A phenylalanine near the end of the target's chain stands out at this site, its aromatic ring part of a helical patch of hydrophobic side chains bordered by lysines and glutamates. The target is the probable Fe(2+)-trafficking protein of Baumannia cicadellinicola subsp. Homalodisca coagulata, and the binder is an antibody Fv. All structures and binding effects here are computed, and none has been measured.

Target sequence: MSKNIYCVFLRKQAEGQDFQSYPGELGKHIFNNISKEAWAKWQQKQTMLINENKLNLISNTDRNFLEKEMIKFLFKS

Starting design: VH: QITLKESGPTLVKPTQTLTLTCTVSGFSVSSYDVNWIRQPPGKALEWLGVINKKGKTDYNAAFMSRLTITKDNSKNQVVLTMNNMDPVDTATYYCARIELLTIDPDFDYWGQGTLVTVSS VL: DIQMTQSPSSLSASVGDRVTITCKASQDVIRLLAWYQQKPGKAPKLLIYDSKKLYTGVPDRFSGSGYGTDFTFTISSLQPEDIATYFCQQDLQTFLTFGQGTKLEIK

The two are predicted to dock like this:
């Protein structure tokens, strides 16, 4: 059972994620500020982006693209 | 290859309307967002607004009441219109394609800029 | 909007010196922070994006670091052609904001 957090994506209190799913400092920022619901919406968007751009997740360039898209999606006001 | 070029008057009197045209080559304005940014002499750059590939605009709130950005896909041009010019609006005006949500390694393109002086 | 504060406002250094410029954001921009070079009468040129990533064609003597609100730009060995004004820019919000710049001169 995860704690409620203020989700900056939803702009309200919402259920937080069960654990830090994304690594590093960005992952900590997401865990502390992005709800379970918002994270699920990003996962749907990520799948669309991978398919639309035919991304290869072995590629550093493509992973960097996805990471920038994630930041913009979750935190862009 | 990819270029943006600002054109229009270099001298404008107070209260007049400024119209600047950004002529784009090497890409279509129907496929990429175009920003307008200005720089008063010796000061920081100020973002004015953007028109996205679909024609939707977003403006800096400080200029919103007197600023309009439009585009003409057939001429591959983006037009900035700014009403009621004042001497404090003296600046170099740039149009730019800044596509940070892309897999392309080359995503940052600016025009050379045009200095607009607002003086009686 | 997010305000960007650079320091120092001007800097004088010798060829070969290590140069460091800082940028503070008024709000957390995560790592969506870019560094531009601008020479007099010219449009800005992008050097660093996403805090630390080198833009295409930029020499590797330029680097960036930072996360959240505090960012650093470094030239590892200053060259004569690096005389310019350098400024940071946040790209988290659609409303882009820019630092006032740091004028770099060669002694």
């Amino acid at each position: 059972m995860s704690k409620n957090i203020y989700c900056v994506f939803l702009r309200k209190q919402a259920e937080g994620q069960d654990f830090q799913s994304y690594p590093g400092e960005l992952g900590k920022h997401i865990f502390n500020n992005i709800s379970k619901e918002a994270w699920a919406k990003w996962q749907q968007k990520q799948t669309m982006l991978i398919n639309e751009n035919k991304l290869n997740l072995i590629s550093n360039t493509d992973r960097n693209f996805l990471e920038k898209e994630m930041i913009k999606f979750l935190f862009k006001s | 290859q990819i270029t943006l070029k600002e054109s229009g008057p270099t001298l404008v009197k107070p209260t007049q309307t400024l119209t600047l045209t950004c002529t784009v080559s090497g890409f279509s304005v129907s496929s990429y967002d175009v920003n307008w940014i200005r720089q008063p002499p010796g000061k920081a750059l100020e973002w004015l607004g953007v028109i996205n590939k679909k024609g939707k605009t977003d403006y800096n709130a400080a200029f919103m009441s007197r600023l309009t950005i439009t585009k003409d896909n057939s001429k591959n041009q983006v037009v900035l219109t700014m009403n009621n010019m004042d001497p404090v609006d003296t600046a170099t005006y740039y149009c730019a394609r800044i596509e940070l949500l892309t897999i392309d390694p080359d995503f940052d393109y600016w025009g050379q800029g045009t200095l607009v002086t607002v003086s009686s | 909007d997010i305000q960007m504060t650079q320091s120092p406002s001007s800097l004088s250094a010798s060829v070969g010196d290590r140069v460091t410029i800082t940028c503070k954001a008024s709000q957390d921009v995560i790592r969506l922070l870019a560094w531009y070079q601008q020479k007099p009468g010219k449009a800005p040129k992008l050097l660093i994006y996403d805090s630390k990533k080198l833009y295409t064609g930029v020499p590797d003597r330029f680097s960036g670091s930072g996360y959240g609100t505090d960012f650093t730009f470094t030239i590892s060995s200053l060259q004569p052609e690096d005389i310019a004004t350098y400024f940071c820019q946040q790209d988290l919000q659609t409303f882009l904001t820019f630092g006032q710049g740091t004028k770099l001169e060669i002694k």

Binder residues carry H: or L: for the heavy or light chain, and target residues have no prefix. Numbering is sequential along each chain. Each candidate is made from and compared with the template, the best design so far.

At the start, L:Ile30, L:Leu32 and L:Leu92 cover the patch formed by Leu26, His29, Ile71 and Phe75. L:Arg31 forms a salt bridge with Glu67, as L:Asp50 does with Lys68, while H:Leu101 rests on Lys72 and H:Ile103 on Phe65.

Q: Does the H:L101F candidate retain less predicted affinity than the template?

A: Yes, it retains less. H:Leu101, in CDR-H3, lies against Lys72, and with phenylalanine there the complex cannot be modelled reliably. The rigid ring may fit poorly where the smaller leucine sits. The template stays.

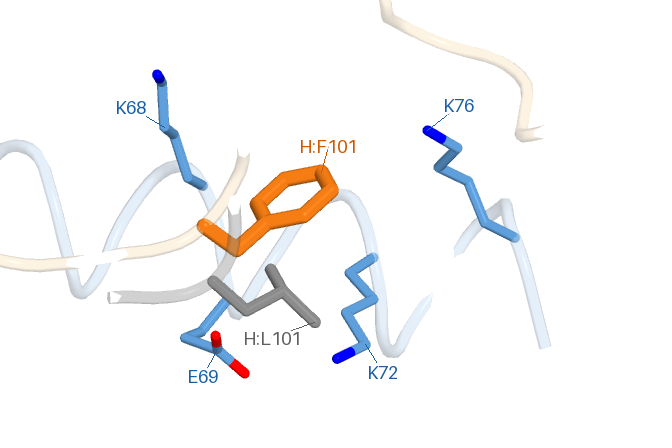
H:L101F beside Lys68, Glu69, Lys72 and Lys76, with the old side chain gray, the new one orange and target residues blue. Only one of the repeated predictions is pictured each time, with dashes for its possible hydrogen bonds; only those that persist from model to model count as bonds in the text.

Q: In deciding what to keep, should we expect H:L101P with L:D91Y to bind worse than the template?

A: Yes, the prediction is worse, so neither is kept. Proline replaces the leucine touching Lys72 and constrains the backbone, while tyrosine adds bulk at L:Asp91, a CDR-L3 residue with no consistent target contact. The resulting placement is uncertain, and either change could be responsible.

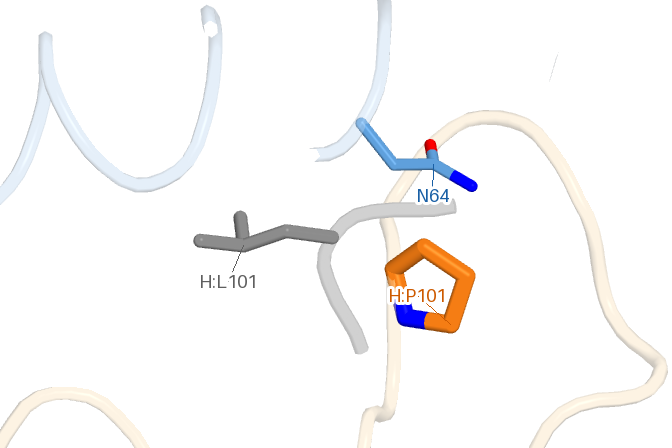
H:L101P near Asn64, with the old binder superimposed on the new pose.

Q: Before ordering a candidate with L:I30L and L:L92E, should we expect better or worse binding?

A: Worse; predicted binding drops, and the template stands. L:Ile30 in CDR-L1 touches Leu26, His29 and Phe75, and L:Leu92 in CDR-L3 also meets Phe75. No dependable arrangement emerges afterward. A charge beside that ring is plausibly costly, but its effect cannot be separated from leucine's different branching.

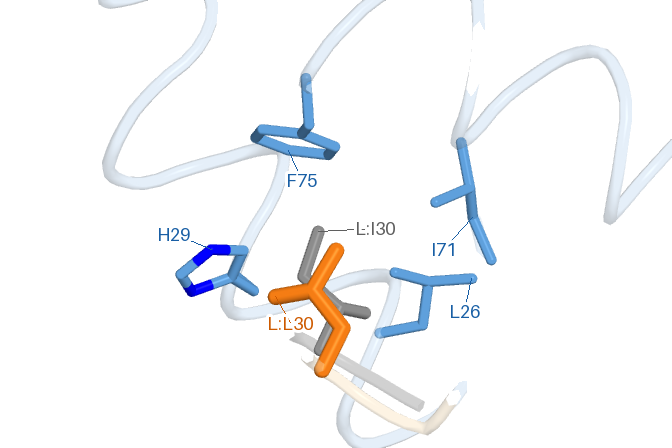
L:I30L with Leu26, His29, Ile71 and Phe75.

Q: Is L:I30V a gain, a loss or neutral for predicted binding?

A: A large gain, and this becomes the template. Valine keeps isoleucine's branching but is one carbon smaller. It holds on to His29 and Phe75 and trades Leu26 for Ile71. Elsewhere, L:Leu32 reaches Lys68, L:Asp91 forms a salt bridge with that lysine, and L:Leu92 meets Lys76. The smaller side chain seems to let both loops settle closer.

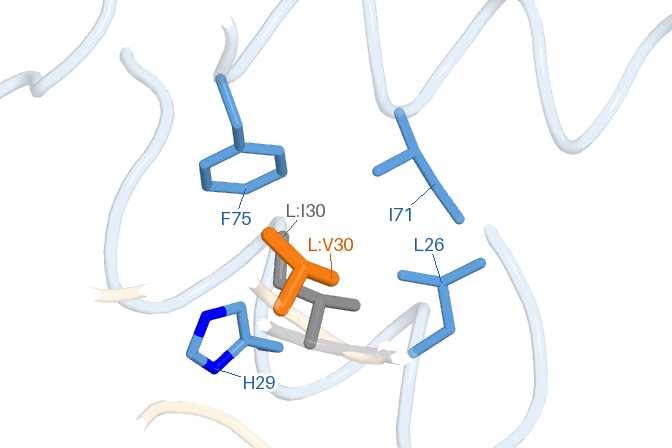
L:I30V with Leu26, His29, Ile71 and Phe75.

Q: In the computational model, do H:L100D and L:V30T together tighten or loosen the complex?

A: They loosen it greatly and are dropped. In CDR-H3, H:Leu100 only grazes Lys68, whereas aspartate lies against it and pairs with Lys72. Threonine keeps valine's contacts with Ile71 and Phe75 but loses His29. The heavy chain gains other contacts, while CDR-L3 loses links to Lys68, Lys76 and Ser77. A hydroxyl may suit the hydrophobic patch poorly, or the aspartate may pull the binder askew.

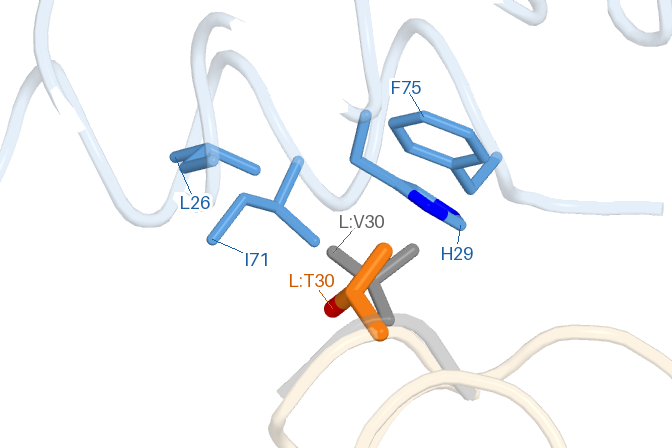
L:V30T with Leu26, His29, Ile71 and Phe75.

Q: Frankly, is L:Q93F bad news for predicted binding?

A: Yes, it suffers, so glutamine stays. L:Gln93, in CDR-L3, touches Lys76 and hydrogen-bonds to the backbone of Ser77. Phenylalanine touches both residues, but its ring cannot supply that bond. Lys76 also loses its contact with L:Leu92 and its hydrogen bond with L:Thr94. The target's tail appears to prefer a polar partner.

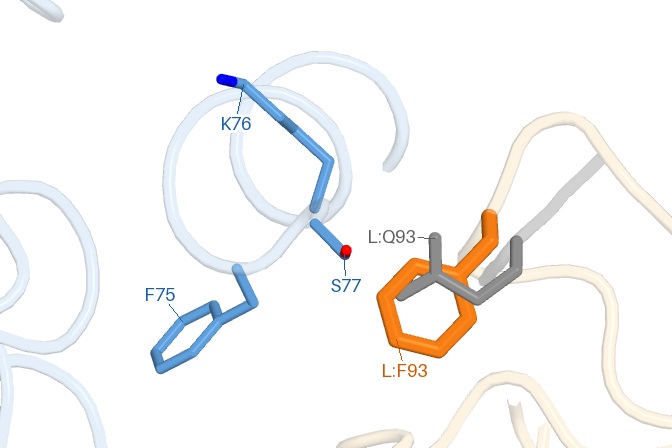
L:Q93F with Phe75, Lys76 and Ser77.

Q: Is the L:L32Y candidate predicted to retain less affinity than the template?

A: Yes, less, and it is set aside. L:Leu32, in CDR-L1, spans Lys68, Ile71 and Lys72, but tyrosine reaches only Ile71. L:Val30 loses His29 and Ile71, and the L:Asp91 salt bridge breaks, although L:Asp28 and L:Leu92 gain contacts. The larger ring probably pushes the loop out of its seat.

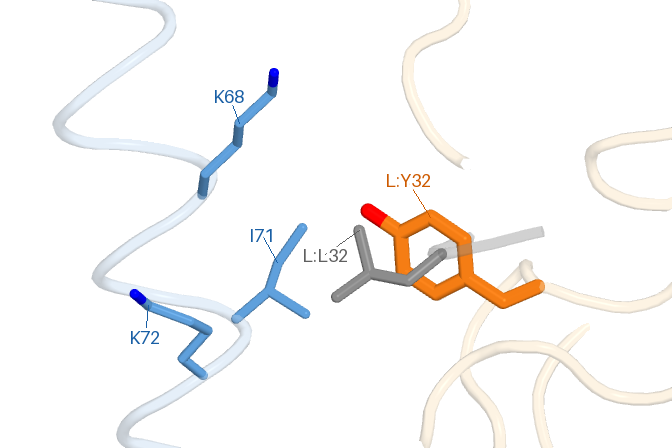
L:L32Y with Lys68, Ile71 and Lys72.

Q: As we choose which designs to keep, should L:V30W bind worse than the template?

A: Yes, it is predicted to bind far worse, so valine remains. Valine nestles among His29, Ile71 and Phe75, while the tryptophan candidate has no trustworthy placement. Since even isoleucine fares worse than valine, space here is probably tight.

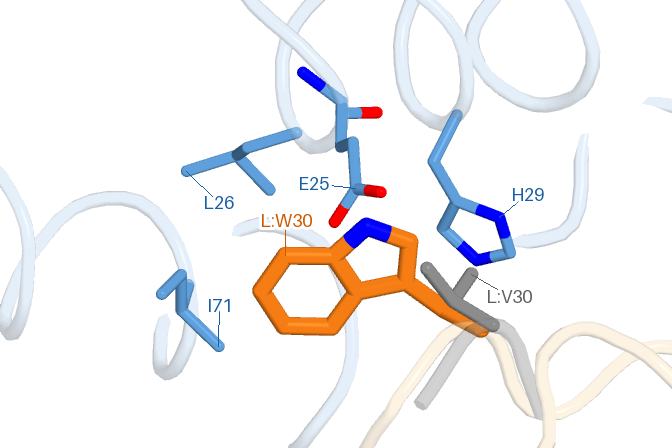
L:V30W near Glu25, Leu26, His29 and Ile71, with the old binder superimposed on the new pose.

Q: If we order the L:L92Q candidate, should we expect better or worse binding?

A: Much worse; predicted binding drops sharply, and the template holds. L:Leu92 lies against Phe75 and Lys76, and with glutamine the docking becomes uncertain. The two side chains are similar in size, which suggests that leucine's hydrophobic surface is what matters.

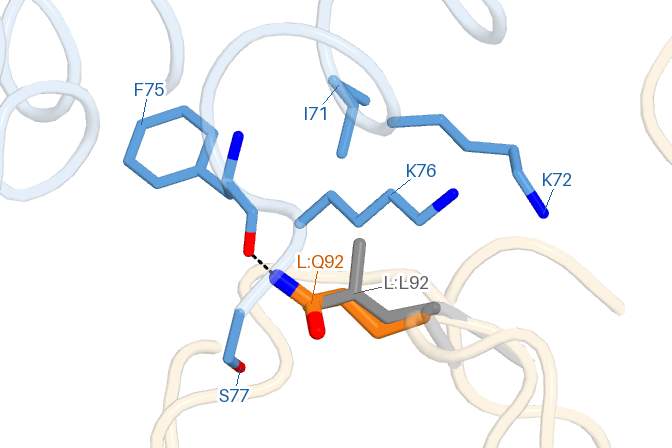
L:L92Q with Ile71, Lys72, Phe75, Lys76 and Ser77.

Q: Would you label L:Q93R a gain, a loss or neutral for computed binding?

A: A loss, so it is not carried forward. Arginine touches Ser77 but gives up glutamine's backbone hydrogen bond and Lys76 contact. It also brings positive charge near the target's Arg11, a likely source of repulsion. H:Leu100 gains a backbone hydrogen bond to Lys68, but L:Leu32 and L:Asp91 let go of that lysine, and L:Leu92 leaves Lys76.

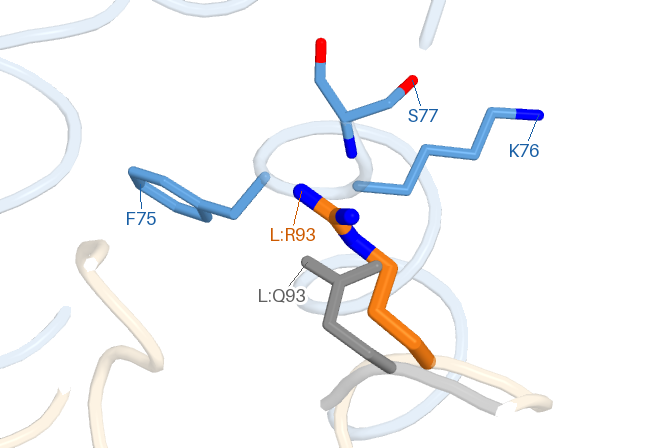
L:Q93R with Phe75, Lys76 and Ser77.

Q: Does L:L32W tighten or loosen the modelled complex?

A: It loosens it greatly, and leucine stays. Leucine's fit against Lys68, Ile71 and Lys72 gives way to an arrangement too uncertain to read. Together with the tyrosine result, this suggests too little room for a large aromatic ring.

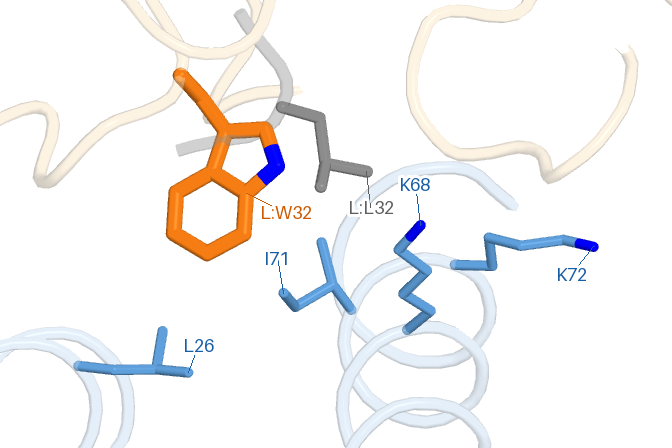
L:L32W with Leu26, Lys68, Ile71 and Lys72.

Q: Put bluntly, is L:L92D bad news for binding?

A: Yes, predicted binding suffers badly, and the change is discarded. A short, charged side chain replaces the leucine on Phe75 and Lys76, and no credible pose results. Despite the nearby lysines, this position seems to need hydrophobic cover for Phe75, which neither aspartate nor glutamine provides.

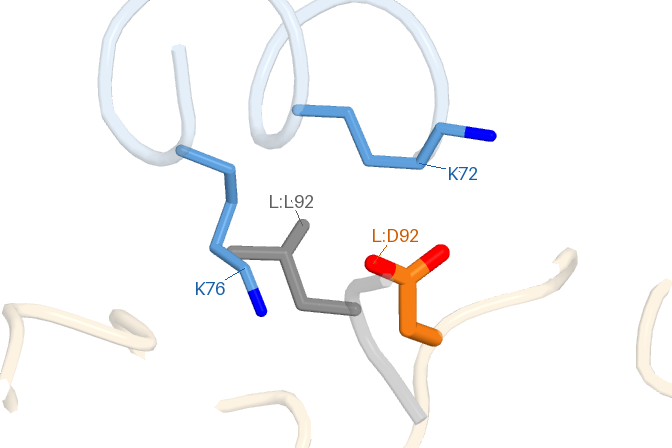
L:L92D near Lys72 and Lys76, with the old binder superimposed on the new pose.

Q: Does the candidate with H:V29L and L:R31Y retain less predicted affinity than the template?

A: No, it holds more, and both changes enter the template. In CDR-L1, tyrosine exchanges arginine's salt bridge with Glu67 for a hydrogen bond and lies along Glu67, Lys68 and Ile71. That added packing may outweigh the lost charge pairs, which include L:Asp91 with Lys68. Neither H:Val29 nor H:Leu29, in CDR-H1, touches the target consistently, but an indirect contribution cannot be excluded.

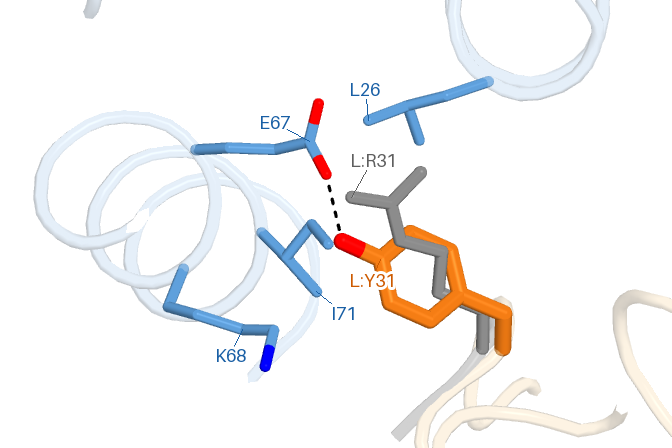
L:R31Y with Leu26, Glu67, Lys68 and Ile71.

Q: In weighing whether to keep L:Q93H, should we expect worse binding than the template's?

A: No, it is predicted to bind slightly better and becomes the template. By now L:Gln93 touches Lys76 and Ser77 without its earlier hydrogen bond. Histidine keeps the Lys76 contact, restores the bond to the backbone of Ser77 and hydrogen-bonds further with that residue. Its compact, usually neutral ring plausibly offers the polarity that phenylalanine lacks without arginine's charge.

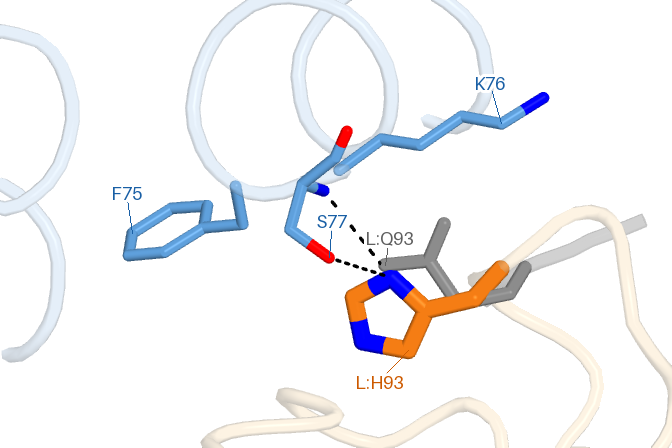
L:Q93H with Phe75, Lys76 and Ser77.

Q: Suppose we order L:Q27N together with L:D28M. Is binding expected to be better or worse?

A: Far worse; predicted binding falls steeply, and neither change is kept. In CDR-L1, L:Gln27 hydrogen-bonds to Ser77 and L:Asp28 to His29. The shorter asparagine finds no lasting partner, and methionine merely brushes Glu25. The binder shifts, taking L:Val30 off Ile71 and Phe75, and L:Tyr31 off Ile71. H:Glu99 now pairs with Lys72, and H:Lys56 bonds to Ser77 but approaches the like-charged Arg11. The lost hydrogen bonds may help position the loop, though neither change is tested alone.

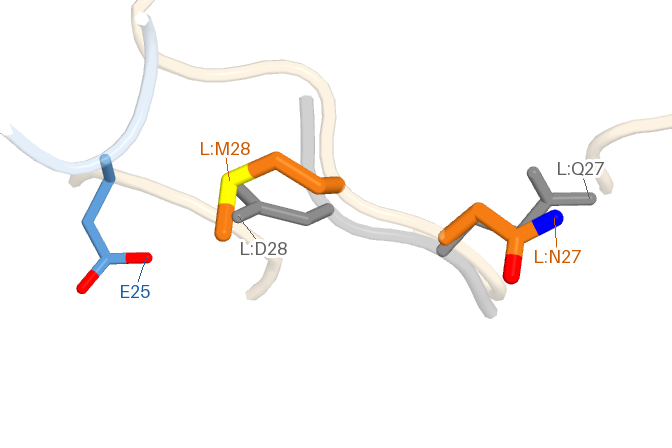
L:D28M and L:Q27N shown with Glu25, with the old binder superimposed on the new pose.

The best design overall carries H:V29L, L:I30V, L:R31Y and L:Q93H. It is predicted to bind far better than the starting design, and its interface is modelled with confidence.

Final design: VH: QITLKESGPTLVKPTQTLTLTCTVSGFSLSSYDVNWIRQPPGKALEWLGVINKKGKTDYNAAFMSRLTITKDNSKNQVVLTMNNMDPVDTATYYCARIELLTIDPDFDYWGQGTLVTVSS VL: DIQMTQSPSSLSASVGDRVTITCKASQDVVYLLAWYQQKPGKAPKLLIYDSKKLYTGVPDRFSGSGYGTDFTFTISSLQPEDIATYFCQQDLHTFLTFGQGTKLEIK

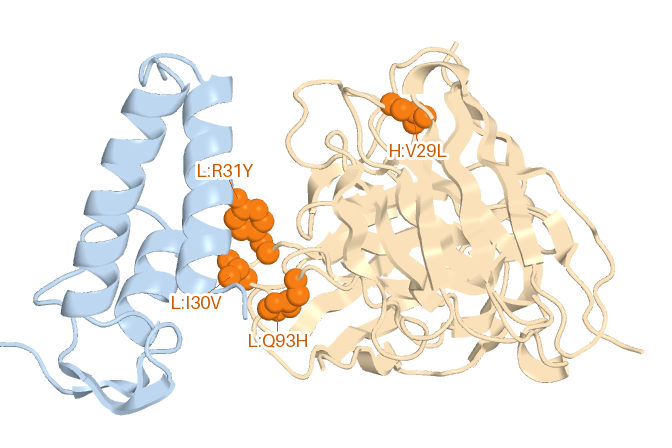
The whole final complex, with the target pale blue, the binder pale orange and side chains that differ from the start as orange spheres.

The predictions favor a closely fitted hydrophobic center over Ile71 and Phe75, supplied by the light chain: small, branched L:Val30 alongside aliphatic L:Leu32 and L:Leu92. Next to them, L:Tyr31 combines packing with a hydrogen bond to Glu67, although its benefit is seen only together with H:V29L.

At the rim, the favored design uses polar partners, with L:His93 and L:Gln27 bonding to Ser77, L:Asp28 to His29, and L:Asp50 pairing with Lys68. Further packing comes from H:Leu101 on Lys68, H:Ile103 on Thr61, and the framework residue L:Tyr67 on Glu25, Leu26 and His29.

The predictions argue against large rings in place of L:Val30, L:Leu32 or H:Leu101, polar or acidic replacements for L:Leu92, and phenylalanine or arginine in place of L:His93. They also suggest that a new salt bridge is a poor trade when the light chain's fit is disturbed along with it.